The target was the bleomycin resistance protein from Flavilitoribacter nigricans.

Target sequence: MNKILYIWRINGGLSCLSHLTLFDGDTSFLMLLKTTEMSKITRTRYVLAVQDLDASVRFYTQQLGCRILFQFPGWCYLGRDALVLMLGECADEPPASDLGDHSYMAYLEVEDIESLYREFQQKEVKIRKSLRTEDWGMKEFAIQTPDGHRLMFGEEVPAKT

Starting minibinder sequence: NPKDKTEEEREELLEKIEKLKKYVKNPEIIDQLEEMVDNEPKQIASDAIEFVEILVGMGLLKQ

The two are predicted to dock like this:
Amino acid sequence: MNKILYIWRINGGLSCLSHLTLFDGDTSFLMLLKTTEMSKITRTRYVLAVQDLDASVRFYTQQLGCRILFQFPGWCYLGRDALVLMLGECADEPPASDLGDHSYMAYLEVEDIESLYREFQQKEVKIRKSLRTEDWGMKEFAIQTPDGHRLMFGEEVPAKT
Amino acid sequence: NPKDKTEEEREELLEKIEKLKKYVKNPEIIDQLEEMVDNEPKQIASDAIEFVEILVGMGLLKQ
Repeated sequence: MNKILYIWRINGGLSCLSHLTLFDGDTSFLMLLKTTEMSKITRTRYVLAVQDLDASVRFYTQQLGCRILFQFPGWCYLGRDALVLMLGECADEPPASDLGDHSYMAYLEVEDIESLYREFQQKEVKIRKSLRTEDWGMKEFAIQTPDGHRLMFGEEVPAKT
Repeated sequence: NPKDKTEEEREELLEKIEKLKKYVKNPEIIDQLEEMVDNEPKQIASDAIEFVEILVGMGLLKQ
């Protein structure tokens, strides 16, 4: 016998575990209890309308340190680390700054936020909120893009011992 | 060839581009994608193809 079937209960329900080798799909399927796996959102990409694509691409590459992956007239796909943007030119749309506080497009968690803040200052990025530690344990700063979008950057402050 | 992929991987990417030709009217976009399949690592070329597929699927590719 080269088949092992293992079944047990978890939290009042039934869960089924793997077996080593199988030969009869219909019979083995009836002997197994499926484990439940939750659906996952695995990847995001931001789709942004910008008024002047060339200016936006220069900002993201030269000031935010993004790299271009692919581009053609009217569109640019670029990113830095986990941030991935699909910029589309919509010259006749109003700027995001007309939305005031609703122009925030993302909150980005950062490792070594002090170095990033210094980098953005050196590259003359427009700072909306200076770097500071908030009462809820995050160190945060915010920027504004030429398109009028706002980005918040945050890093969790370690608990003191 | 600095950007070798397996023949199977290359064929998979080219098949996706072939399907895109039904929806993408600008041949320069198609040519750029094919050039990336020849010259870039698999993941980079795949990401560019996906970008165009997403634009088509969302109805955002103006032609």

All structures here were computed, and every statement about binding came from a prediction rather than a measurement.

The first variant carried K42Y, which basically left predicted binding where it was. Binder K42, in helix 3, made no steady contact with the target, and neither did the tyrosine. An aromatic ring presumably had little to offer without a surface to lie against. The starting design remained the parent.

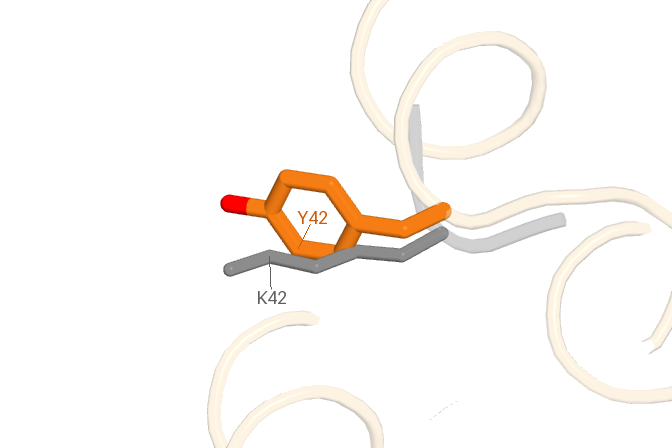
Close-up of K42Y, with the old side chain gray and the new one orange; target residues, blue in the close-ups, are too distant to appear here. The close-ups each come from a single predicted structure, whose polar contacts are dashed; the text goes by what most predictions agree on, which may be fewer bonds.

Together, Q32M, L33Y and D47M made the binder bind worse in the prediction. In the parent, helix 2 residues Q32 and L33 lay against target F70, Q32 also hydrogen-bonded to the backbone of target Q71, and D47 in helix 3 formed a salt bridge with target R43. Methionine could supply neither polar interaction, but the variant could not be placed reliably on the target, so the cause stayed open. The parent was kept.

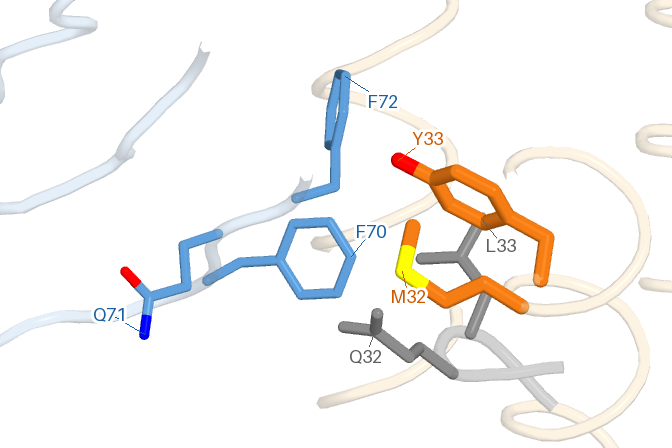
Q32M and L33Y with target F70, Q71 and F72.

With I29V in place, predicted binding was about the same as for the parent. Binder I29, in helix 2, rested on target F72, and valine kept that contact despite being a methyl group shorter. Either branched hydrophobic side chain seemed to suffice, and I29 was retained.

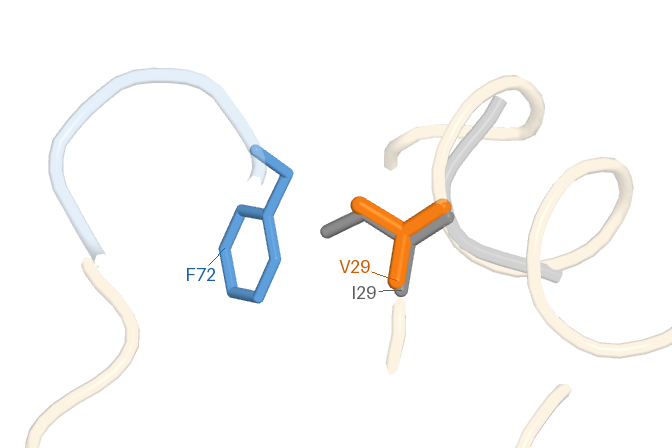
I29V beside target F72.

For L55I, M58V and L61Y combined, the direction of predicted binding was downward. In helix 3, binder L55 had touched target F72, W75 and M86, whereas isoleucine reached only the two rings. Binder M58 had met target V47, but the shorter valine found no steady partner. In the loop beyond, Y61 kept the leucine's contact with target F72. Thinner hydrophobic packing was a plausible cause, though no single replacement could be blamed, and none was kept.

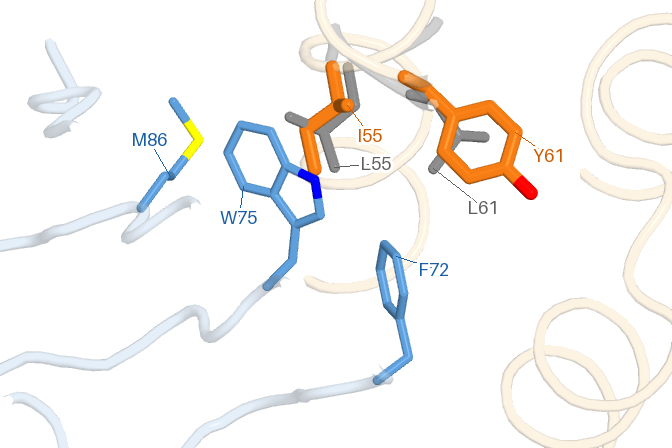
L55I and L61Y with target F72, W75 and M86.

Variant Q32L matched the parent in predicted affinity. Leucine still lay against target F70 but could not make the glutamine's hydrogen bond to the backbone of target Q71. Either that bond contributed little or the more hydrophobic side chain made up for it. Q32 stayed.

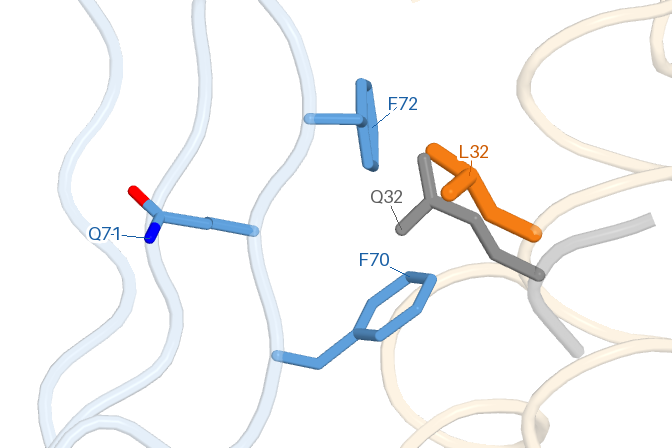
Q32L with target F70, Q71 and F72.

The pair I29V and L33Q pushed predicted binding downward. These helix 2 positions had covered target F72 and F70, respectively, and the variant gave no trustworthy bound arrangement. Since I29V alone had been neutral, L33Q was the likelier cause, perhaps because a polar amide was a poor substitute for leucine against the ring of target F70. The parent was unchanged.

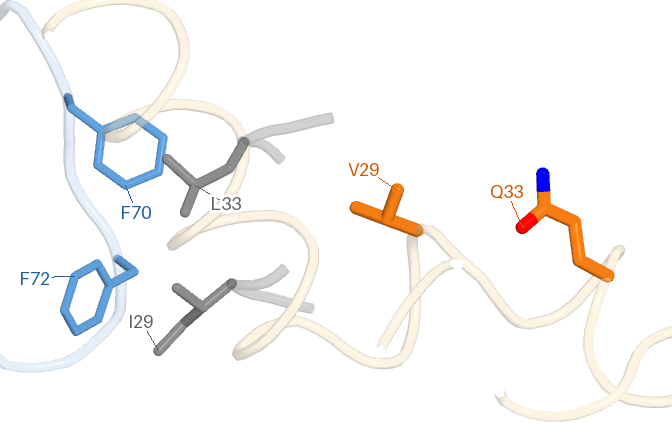
I29V and L33Q with target F70 and F72, the variant superimposed on the earlier design's pose.

On its own, I54L made the binder a weaker partner in the prediction. Binder I54, in helix 3, had packed against target R45 and M86, while leucine touched only M86. Binder M58 also lost target V47, although binder D47 gained a contact with target Y77. Moving the branch point apparently disturbed the local fit while offering nothing to the arginine's charge. The replacement was dropped.

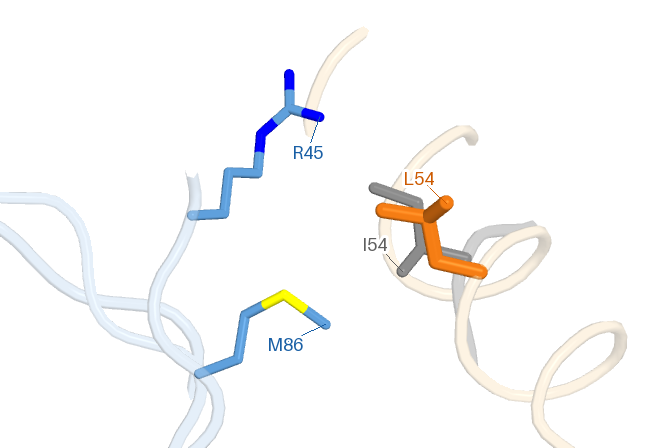
I54L with target R45 and M86.

With M36R and I54V in place, binding was predicted to be weaker than for the parent. Binder M36, in helix 2, had lain on target F70. Arginine brought a positive charge toward a target face that already carried arginines, and valine shortened the side chain next to target R45 and M86. Either could have mattered, but the modelled complex was too uncertain to tell. Neither was carried forward.

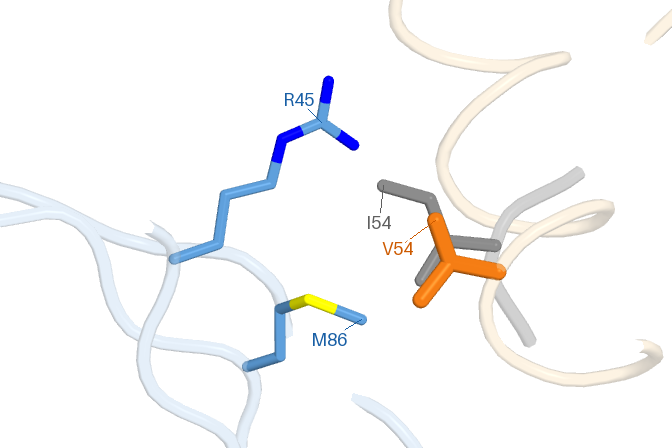
I54V with target R45 and M86.

For A48W with F51I, the predicted change in binding was steeply downward. Binder F51 sat in helix 3 at the center of the interface, touching target F70, F72, W75, Y77 and M86, and binder A48 lay against target F70. No dependable placement emerged for the variant. Losing the central ring could have left a gap, and tryptophan could have crowded the space alanine had occupied, but the two effects were not separated. The parent stood.

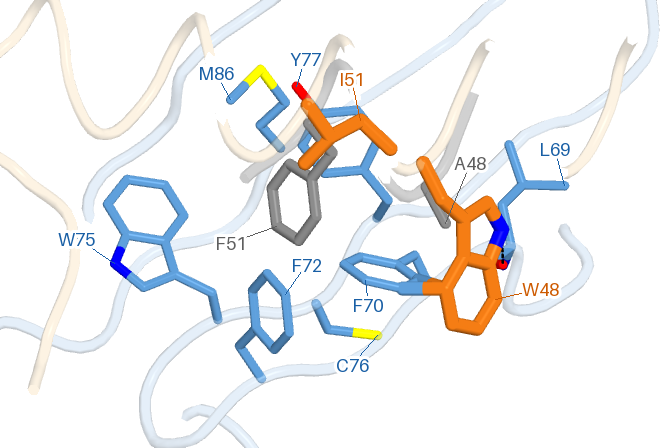
A48W and F51I with target L69, F70, F72, W75, C76, Y77 and M86.

Variant L55Y had lower predicted affinity than the parent. The leucine had fitted among target F72, W75 and M86, and with tyrosine the binder's position became uncertain. A longer, rigid ring bearing a hydroxyl was probably a poor match for this hydrophobic site. L55 was retained.

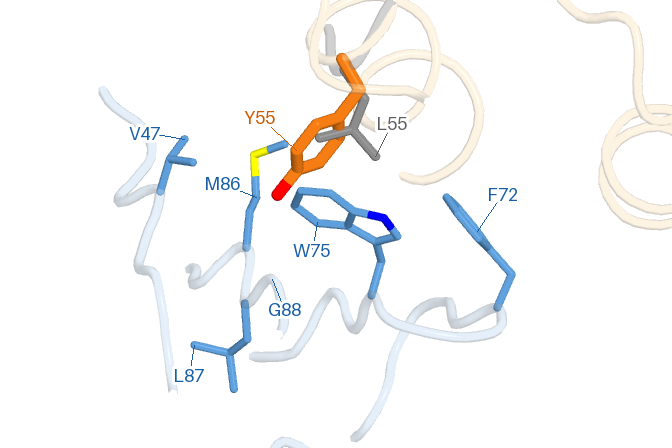
L55Y among target residues including V47, F72, W75 and M86.

M36Q and D47Y together pushed predicted binding upward. Binder Q36 kept the methionine's contact with target F70. Binder Y47 gave up the aspartate's salt bridge with target R43 and packed against target L69 and Y77 instead. Nearby, binder E50 gained a hydrogen bond to target Y77, and binder F51 added target C76. The new contacts suggested that wider hydrophobic coverage outweighed an ion pair, although neither replacement was tested alone. This variant became the parent.

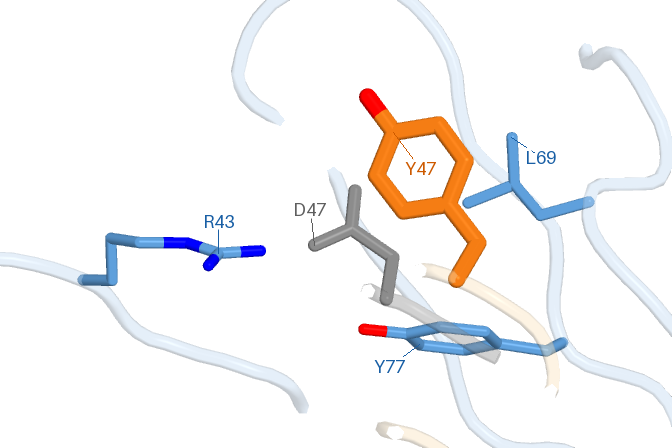
D47Y with target R43, L69 and Y77.

According to the prediction, Y47E with A48E made the binder bind worse than the new parent. Binder E47 formed salt bridges with target R43 and R45 and a hydrogen bond to target Y77, but the tyrosine's packing was gone. Binder E48 lay against target L69 and F70, placing a charge by nonpolar side chains. The hydrogen bond from binder E50 to target Y77 and the contact of binder F51 with target C76 also disappeared. The added salt bridges apparently could not offset these costs, and both replacements were discarded.

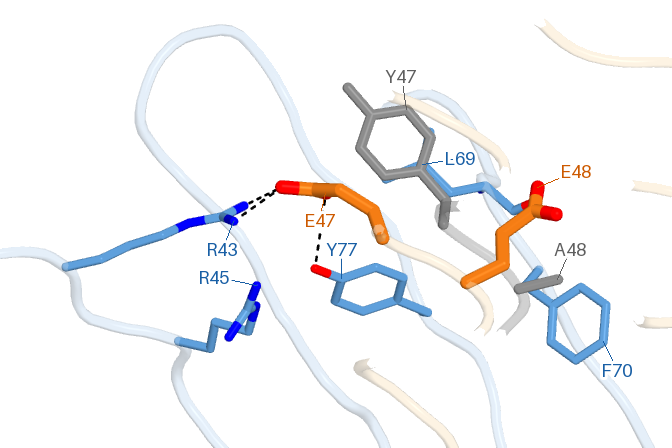
Y47E and A48E with target R43, R45, L69, F70 and Y77.

With I54D in place, predicted binding was stronger than for the parent. Aspartate exchanged the isoleucine's packing on target R45 and M86 for a salt bridge with R45. Binder E50 now also packed against that arginine, and binder M58 reached target M86. Leucine here had lost touch with the arginine, whereas a carboxylate complemented its charge, which probably explained the opposite outcomes. I54D was carried into the parent.

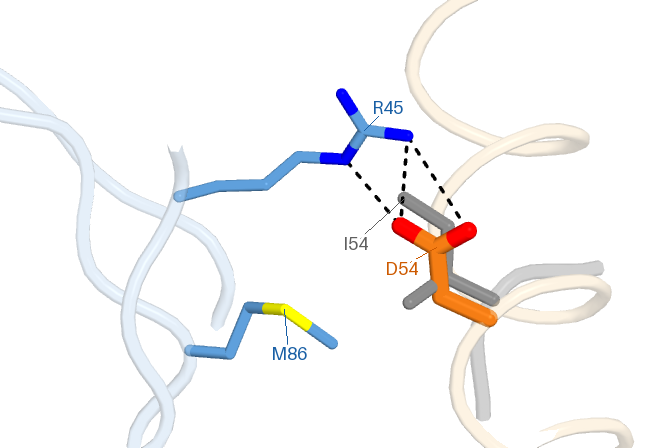
I54D with target R45 and M86.

For L33F, A48L and V52E together, predicted binding fell sharply. Binder L33 and A48 had both contacted target F70, while V52, in helix 3, only grazed target F70 and F72. The variant yielded no reliable complex. Two larger side chains may have crowded target F70, and the glutamate put a charge near aromatic surface, but their shares could not be assigned. The parent was kept.

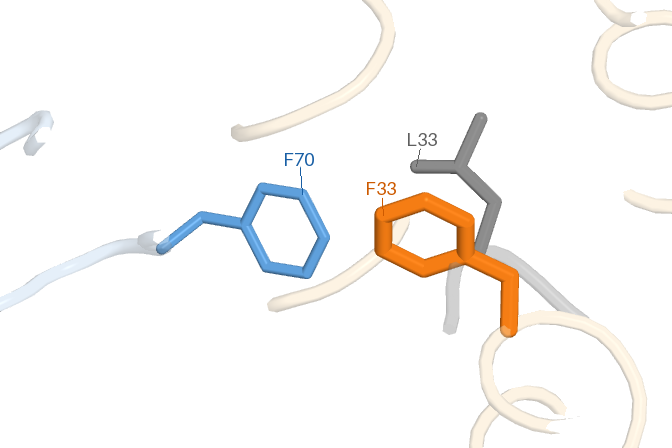
L33F beside target F70, the variant superimposed on the earlier design's pose.

The variant with Y47R, F51L and L55M had far lower predicted affinity than the parent. Binder Y47 had been resting on target L69, F51 on the aromatic cluster plus target C76 and M86, and L55 on target F72, W75 and M86. The new contacts could not be modelled with confidence. Removing two rings and adding a positive charge near the target's arginines were both plausible costs, and none of the replacements was retained.

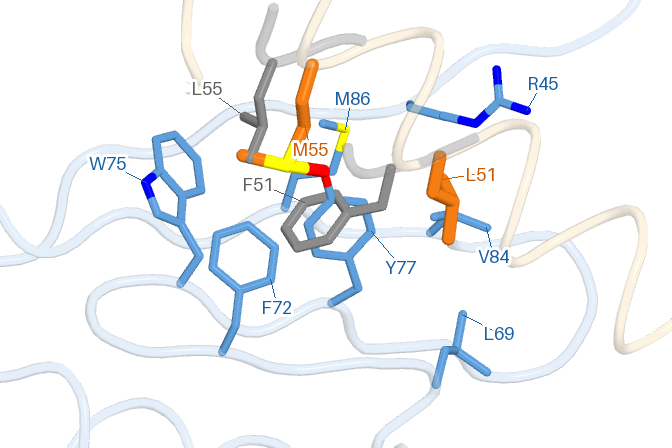
F51L and L55M among target residues including F72, W75, Y77 and M86.

Taken together, I44D, I49V and E53Q moved predicted binding upward. None of these helix 3 positions had made steady contact with the target, and V49 and Q53 still made none. Binder D44, however, formed a salt bridge with target R67, and binder Y47 regained its contact with target Y77, which had lapsed in the parent. The new ion pair was the most visible explanation, though it was not isolated. All three replacements entered the parent.

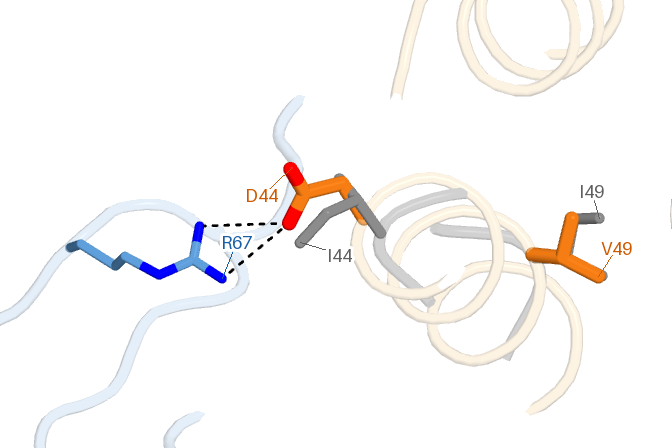
I44D and I49V with target R67.

The combination of A48M, L60M and L61F made the binder bind far worse in the prediction. Binder M48 touched target L69 as well as F70. In the loop after helix 3, M60 kept target W75 but lost the leucine's contact with target V47, while F61 stayed on target F72. Binder Y47 lost target Y77, and binder M58 lost target M86. Extra bulk may have shifted helix 3, although the contacts did not clearly account for so large a drop. The parent was kept.

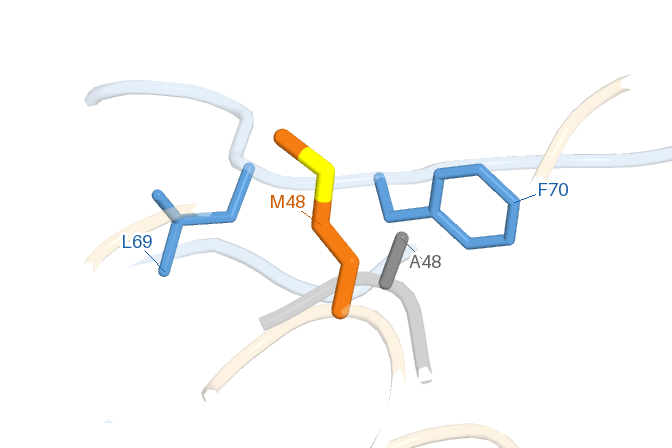
A48M with target L69 and F70.

The best design overall carried M36Q, I44D, D47Y, I49V, E53Q and I54D. It was predicted to bind far better than the starting design, and its interface was modelled with confidence.

Final sequence: NPKDKTEEEREELLEKIEKLKKYVKNPEIIDQLEEQVDNEPKQDASYAVEFVQDLVGMGLLKQ

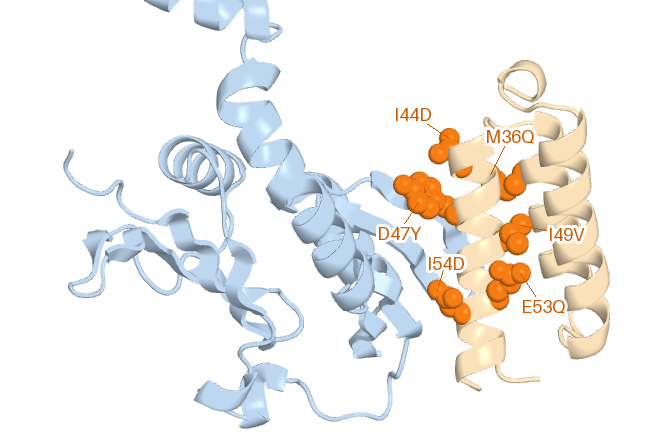
The whole final complex, with the target pale blue, the binder pale orange and the side chains that differ from the start as orange spheres.

The predictions favored a binder that covered the hydrophobic face of the target's strands and met the bordering arginines with acids. At the center, binder F51 and L55 engaged target F72, W75 and M86, with F51 also reaching target F70, C76 and Y77. Binder L33 and the small A48 lay against target F70, while M58, L60 and L61 extended the packing over target V47, M86, W75 and F72. The favored design also had an aromatic side chain at binder position 47, against target L69 and Y77. Around this core, binder D44 paired with target R67, E50 with target R43 and R45, and D54 with target R45; of these, only D54 was shown to help on its own. Binder positions 29, 32 and 42 tolerated the single replacements tried.

The predictions disfavored tyrosine at binder position 55 and leucine at 54. Every variant that enlarged binder A48, replaced L33 or removed the ring of F51 also fared worse, as did those introducing arginine, though always alongside other replacements. Added acids were favored where they faced a target arginine, but not in the variants that also placed one against the hydrophobic patch.